User: The target is a DUF2283 domain-containing protein from Bacillaceae: MIKRIEFNKEVKIGYIQVIKEIKAGMVHETDELKVNPYINLDLDKDNRIIGLEIFRDEANALKNASSKDNFYLKRDNMYSLRLNDNEVASRYSYLGLEFCFSEENHRGFIGFDILDISKYPEKTL

The starting binder is a nanobody, numbered sequentially rather than by an antibody scheme: EVQLVESGGGLVQAGGSLRLSCVASGIEYYSFIMAWYRQPPGNERDWVATIFRKRKYYADSVKGRFTVSRDNAKNTLYLQMNSLEPEDTATYYCWDIYVKIWGQGTLVTVSS

Backbone model:
Amino acid sequence: MIKRIEFNKEVKIGYIQVIKEIKAGMVHETDELKVNPYINLDLDKDNRIIGLEIFRDEANALKNASSKDNFYLKRDNMYSLRLNDNEVASRYSYLGLEFCFSEENHRGFIGFDILDISKYPEKTL
Amino acid sequence: EVQLVESGGGLVQAGGSLRLSCVASGIEYYSFIMAWYRQPPGNERDWVATIFRKRKYYADSVKGRFTVSRDNAKNTLYLQMNSLEPEDTATYYCWDIYVKIWGQGTLVTVSS
Repeated sequence: MIKRIEFNKEVKIGYIQVIKEIKAGMVHETDELKVNPYINLDLDKDNRIIGLEIFRDEANALKNASSKDNFYLKRDNMYSLRLNDNEVASRYSYLGLEFCFSEENHRGFIGFDILDISKYPEKTL
Repeated sequence: EVQLVESGGGLVQAGGSLRLSCVASGIEYYSFIMAWYRQPPGNERDWVATIFRKRKYYADSVKGRFTVSRDNAKNTLYLQMNSLEPEDTATYYCWDIYVKIWGQGTLVTVSS
């Protein structure tokens, strides 16, 4: 069973697998989320966000998260991940995802919406 | 079959160097976390170093002397060990987030 969310308490870093299977060699490039330097992106060769590295204060959102096959909520033409019940105070769109935060300054990461289902085929989620 | 195969251990004098390797075979997924542990004779297995994506972390006892690295495409983990001390004598094991069983390890003996 593949664990979609991993949290390492010793080093306060977490990882989210945006797609359900990240194959060896799929990570082509890495990037930082412009608005939040505690969120790094693993990109494939087609510029899809396939994994998220989250560290320091932001990683706390992953502490109690469960890695399950059905952790996206499907709504019409989008998929949503929410790590807690906090209200969204700010958002940031990048590469077909919309990142959601509980604070106005793009802090307090709570999850994301997958808006571009042609870029992120349902079978990979 | 999924396996971890450690190699590169041996007998070395204090102050010397060794480079350990670990091949994680049979894994088709990106091993974003890999680590080294060691088990001194008659003792429990202790954490040595972790690589989490591109970030590297070390136990205080090895910091500045050991360097962890890996080849992400091949799921191969390395440990460069410099300035070895007799207290570094142990069987060294690698760890991979997708492998639930330990390999045989590789013995490092550091003589005075």

How does it sit?

Expert: Its three CDR loops meet the target's strands and neighbouring loops. In CDR1, Y29 and Y30 lie around target residues E21 to K23, and F32 rests against target E6 and Y15. In CDR2, F52 and Y57 share target I13, while R53 and R55 form salt bridges with an acidic patch, target D42 and E53. CDR3 reaches target E6 and Q17.

All structures and binding outcomes here are computed, not measured. Each mutant is compared with the reference, the best design so far. Mutations name binder residues, and their contact partners belong to the target.

User: What happens to binding with K56T, I97A and Y98R? K56 has no stable contact, I97 rests against E6, and Y98 hydrogen-bonds to Q17.

Expert: Binding probably improves greatly, and this mutant becomes the reference. The pose shifts: R98 lies along K3 and E6 and bonds to K3's backbone, A97 still meets E6, and T56 stays free. Binder F32 and I33 gain backbone hydrogen bonds to E6, while binder E28 loses its salt bridge to K23. Closer seating against the E6 strand may explain the gain.

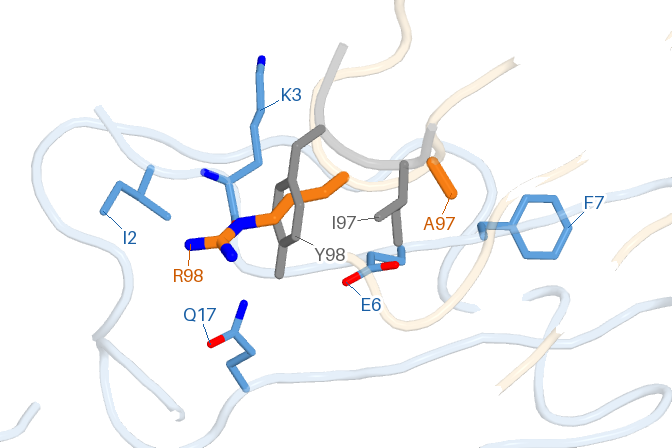
Y98R and I97A near target K3, E6 and Q17, with the old binder laid onto the new pose; old side chains are gray, new ones orange and target residues blue. Throughout, dashed lines are the polar contacts of just the one model drawn; the description keeps to bonds found in a majority of the models.

User: How would you characterise F32L, R55H and Y57L? F32 contacts E6, Y15 and I22, R55 pairs with E53 and leans on F55, and Y57 covers V11 and I13.

Expert: Very unfavourable: predicted binding suffers, and no reliable pose emerges. Removing two aromatic rings and a salt-bridging arginine together may cost too much.

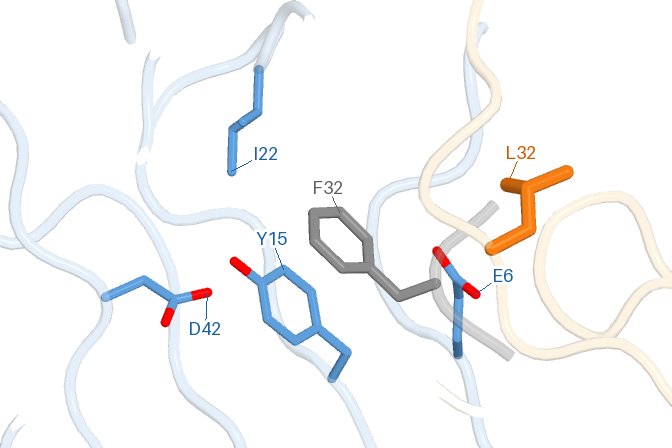
F32L near target E6, Y15 and I22, with the mutant laid onto the reference pose.

User: Is binding increased, decreased or unchanged by F32K with R53N? F32 sits against Y15, and R53 forms salt bridges with D42 and E53.

Expert: Decreased, in the prediction. K32 keeps Y15 and pairs with D42, but N53 offers only a hydrogen bond to E53. Asparagine may be too short to serve both acids. Binder Y37 and T50 also lose hold of N8.

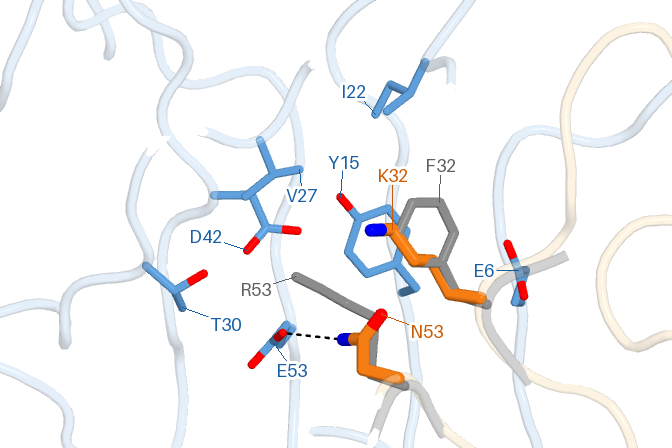
F32K and R53N near target Y15, D42 and E53.

User: With only I33T and F52V changed, would binding remain the same? I33 contacts E6, I13 and G14; F52 spans I13, Y15, E53 and F55.

Expert: No, it is expected to fall sharply. T33 adds a hydrogen bond to E6 but leaves I13 and G14, and V52 loses Y15 and F55. This largely hydrophobic surface probably needs more nonpolar bulk over it.

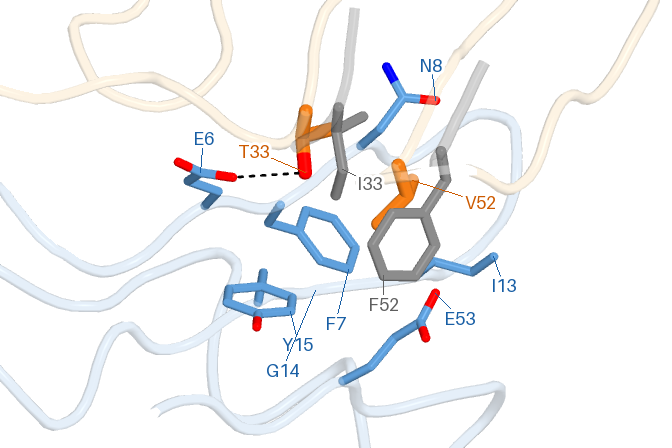
I33T and F52V near target E6, I13, G14 and Y15.

User: Do F32R, R53Y and Y57F weaken or strengthen binding? The old residues meet E6, Y15 and I22, the acidic patch, and V11 and I13, respectively.

Expert: They weaken predicted binding. R32 pairs with E6 and bonds to Q17, while F57 keeps both hydrophobic partners. Y53 lies against Y15 and E53 and bonds to D42. It may suit the acids less well than arginine, but the contacts leave the cause open.

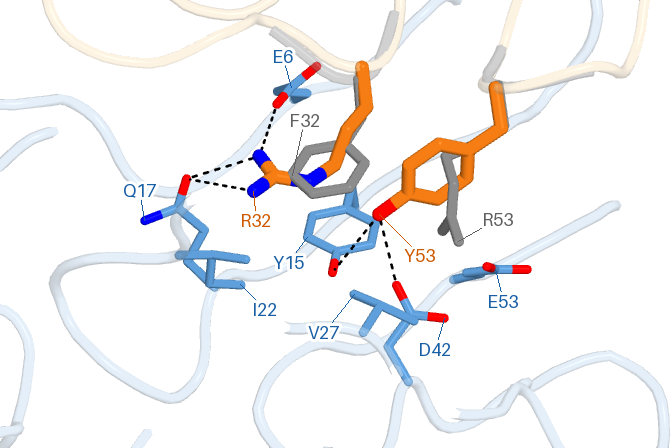
F32R and R53Y near target E6, Y15, Q17, D42 and E53.

User: Is F32I with I33Y and A35Q an improvement? F32 and I33 both bond to E6 through their backbones, and A35 just brushes N8.

Expert: No, a large predicted regression, with no dependable placement. Larger side chains at 33 and 35 could crowd the target's strand, though that is conjecture.

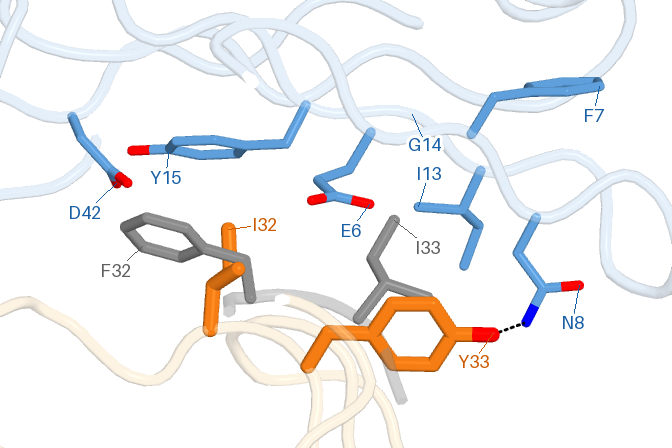
I33Y and F32I near target E6, I13, G14 and Y15.

User: What happens with R53Q and V99F? R53 bridges to D42 and E53, and V99 grazes K3.

Expert: Binding probably improves, and both mutations enter the reference. Q53 hydrogen-bonds to both acids, and F99 settles against K3. Binder Y30 also gains A24, and F32 gains V27. Glutamine seems long enough to satisfy the patch without a charge, and the ring may cover lysine's hydrocarbon stem. Either could supply the gain.

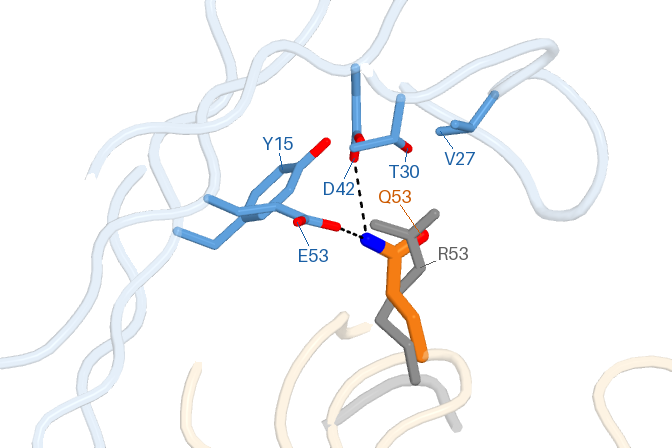
R53Q near target D42 and E53.

User: How would you characterise S31T, A35L and F52L? S31 and A35 lightly touch E6 and N8, respectively; F52 covers I13, Y15, E53 and F55.

Expert: Strongly unfavourable for modelled binding. T31 remains marginal, and L35 presses against N8 and V11. L52 loses Y15 and F55, just as valine did, suggesting that the ring's reach matters.

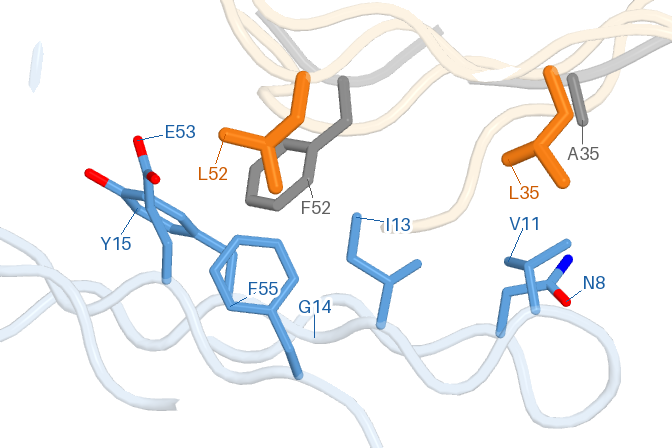
F52L and A35L near target N8, V11, I13, Y15 and F55.

User: How would you classify E28T with Y30R? E28 sits near the like-charged E21, and Y30 rests on A24.

Expert: Predicted binding is greatly decreased. The pose moves, neither new residue finds a lasting partner, and binder Y37 loses its bond to E10. Removing the repulsion does not compensate, perhaps because the altered loop seats differently.

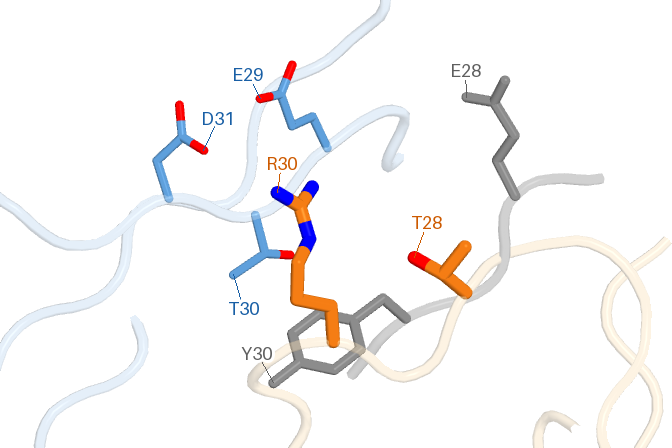
Y30R and E28T near target E29, T30 and D31, with the old binder laid onto the new pose.

User: Would binding remain the same with just S31R and A35Q? Both old residues make only glancing contact, with E6 and N8 respectively.

Expert: No, it is predicted to drop steeply, and the pose becomes uncertain. Both mutations enlarge small residues, so crowding is plausible: light contact need not mean spare room.

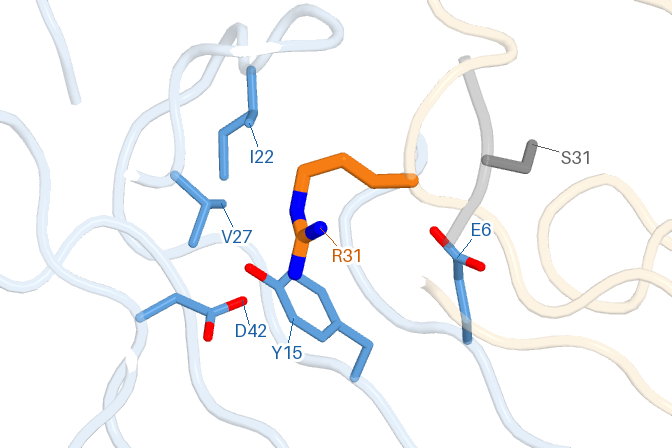
S31R near target E6 and Y15, with the mutant laid onto the reference pose.

User: Do E28T, Q53R and Y57V weaken or strengthen binding? E28 is near E21, Q53 bonds to D42 and E53, and Y57 covers V11 and I13.

Expert: They greatly weaken predicted binding, leaving no trustworthy pose. Arginine at 53 was accommodated earlier, so suspicion falls more on the other two mutations.

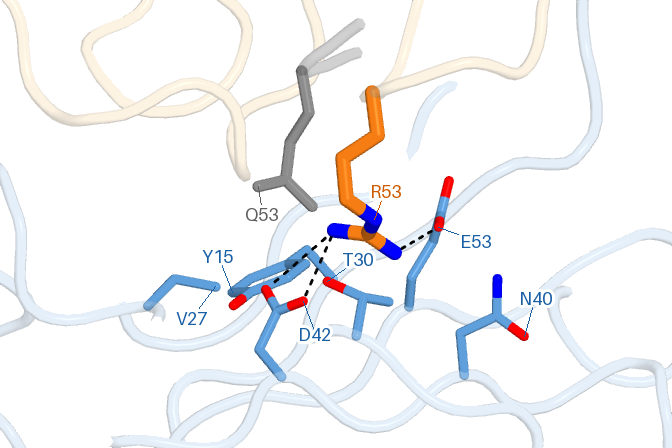
Q53R near target D42 and E53.

User: Are Y30P, F32K and K100E an improvement? Y30 touches A24, F32 meets E6, Y15, I22 and V27, and K100 skims I5.

Expert: Yes, a predicted improvement, and this is the new reference. P30 and E100 have no persistent partners, and K32 keeps E6 and Y15. Binder Y29 gains hydrogen bonds to Q17 and the K20 backbone, although R98 loses its bond to K3. Proline may shape the loop to position Y29. F32K also appeared in a losing mutant, so its own contribution is unclear.

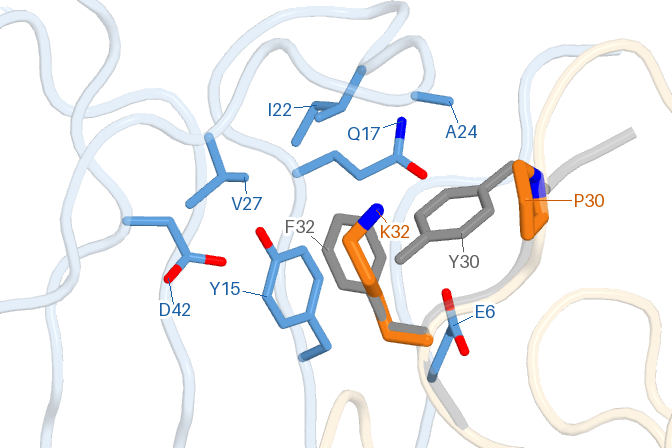
F32K and Y30P near target E6, Y15, I22 and A24.

User: What happens with E28Y, Q53T and A97D? E28 neighbours E21, Q53 bonds to both acids, and A97 sits against E6.

Expert: Binding probably deteriorates badly. Y28 finds no partner, T53 scarcely reaches E53, and D97 bonds to N8 while binder Y37 and W95 lose that residue. Threonine seems too short for the acidic patch, and aspartate may disrupt the arrangement around N8.

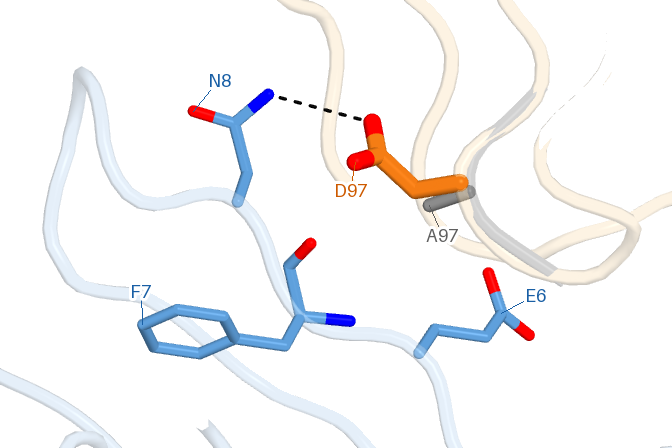
A97D near target E6, F7 and N8.

User: How would you characterise Y57A with F99I? Y57 covers V11 and I13, and F99 lies against K3.

Expert: Unfavourable: computed binding suffers. A57 keeps only V11, and I99 leaves K3 for a faint contact with I2. Both smaller side chains probably cover too little surface.

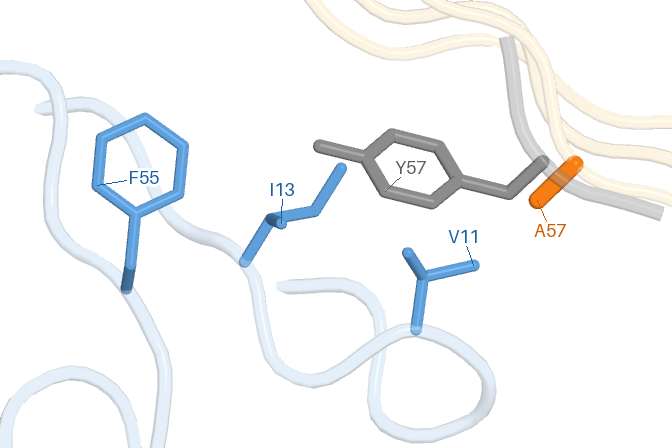
Y57A near target V11 and I13.

User: How would you classify S31R, A35S and R98K? S31 grazes E6, A35 grazes N8, and R98 lies along K3 and E6.

Expert: Predicted binding is decreased. R31 remains peripheral, S35 bonds to N8, and K98 gains a salt bridge to E6 and a bond to Q17. However, binder Y29 loses Q17 and K20, which may outweigh those additions.

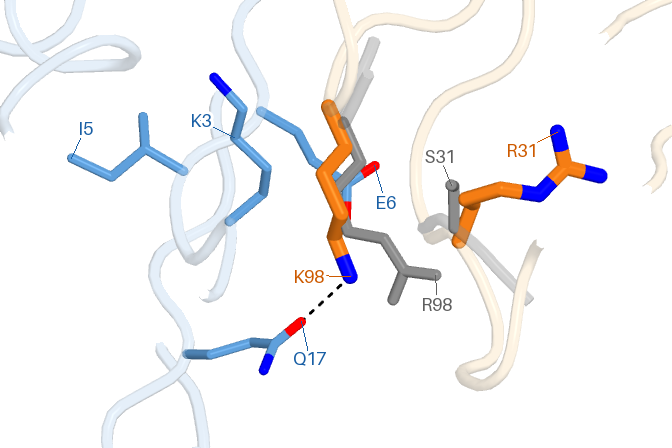
R98K and S31R near target K3, E6 and Q17.

User: Would binding remain the same with only K32F, Y57T and A97G? K32 meets E6 and Y15, Y57 meets V11 and I13, and A97 meets E6.

Expert: No, it is expected to decrease. F32 adds Q17 and I22, but T57 loses I13 and G97 only skims the strand. Thinner coverage at those two positions is a plausible cause.

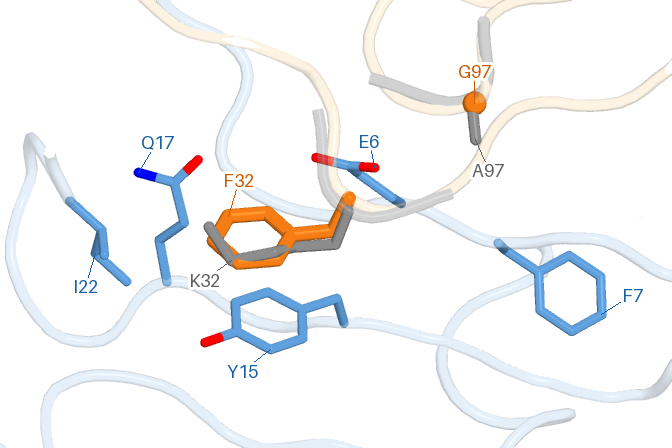
K32F and A97G near target E6, Y15, Q17 and I22.

User: Do Y29R, A97V and R98D weaken or strengthen binding? Y29 engages Q17 and K20 through I22, A97 touches E6, and R98 touches K3 and E6.

Expert: They severely weaken predicted binding, and no convincing pose is found. Losing the tyrosine's contacts and placing an acid beside target E6 could both hurt.

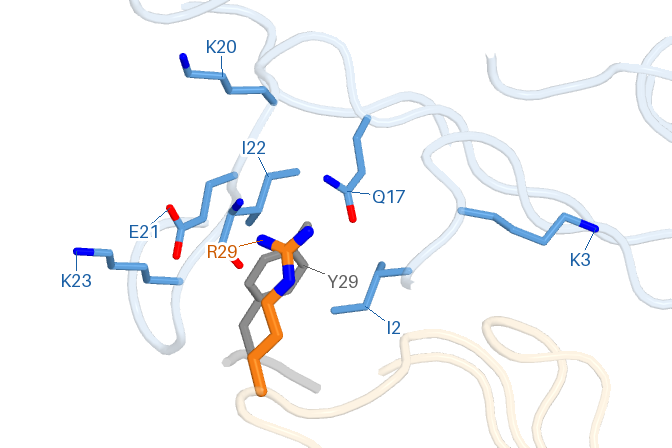
Y29R near target Q17, K20, E21 and I22.

User: Is W95E with F99L an improvement? W95 rests against N8, and F99 against K3.

Expert: No, a predicted regression. E95 hardly reaches N8, binder Y37 loses its bond there, and L99 only brushes M1 and I2. The aromatic rings probably fill these sites better.

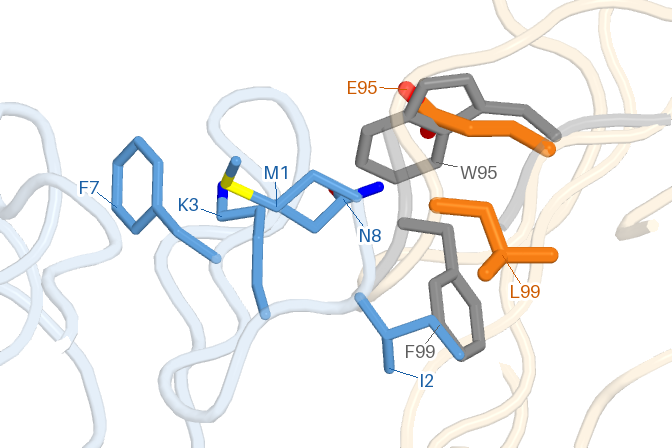
F99L and W95E near target M1, I2, K3 and N8.

User: Which design is best overall?

Expert: The one carrying Y30P, F32K, R53Q, K56T, I97A, Y98R, V99F and K100E. It has a confidently modelled interface and is predicted to bind far better than the start: EVQLVESGGGLVQAGGSLRLSCVASGIEYPSKIMAWYRQPPGNERDWVATIFQKRTYYADSVKGRFTVSRDNAKNTLYLQMNSLEPEDTATYYCWDARFEIWGQGTLVTVSS

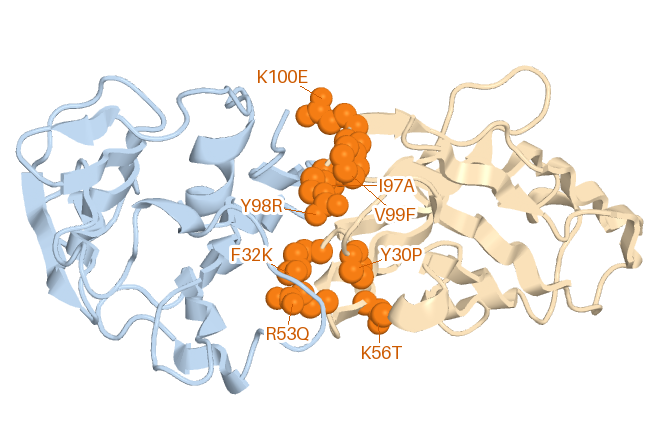
The final complex, with the target pale blue, the binder pale orange and side chains that differ from the start as orange spheres.

User: What does this target want from a binder?

Expert: Mutations always came in groups, so single-position preferences are inferences. The predictions favor close seating against target E6, with backbone hydrogen bonds from binder 32 and 33, alanine at 97 and arginine at 98. Either lysine or phenylalanine can serve at 32.

They favor hydrophobic cover from binder I33, F52 and Y57 over target V11, I13, Y15 and F55. Target D42 and E53 suit long hydrogen-bond donors, here Q53 and R55. Binder Y37, W47, T50 and W95 hold the target's N8 to V11 turn, while aromatic Y29 and F99 engage target Q17 and K3, respectively.

The predictions argue against shrinking the aromatics at binder 52, 57, 95 and 99, shortening 53 below glutamine, enlarging 31 or 35, and putting acids at 97 or 98. Every mutant replacing binder E28 also fares much worse, for reasons its contacts do not explain. A new salt bridge or hydrogen bond is no guarantee of better predicted binding when established contacts are lost with it.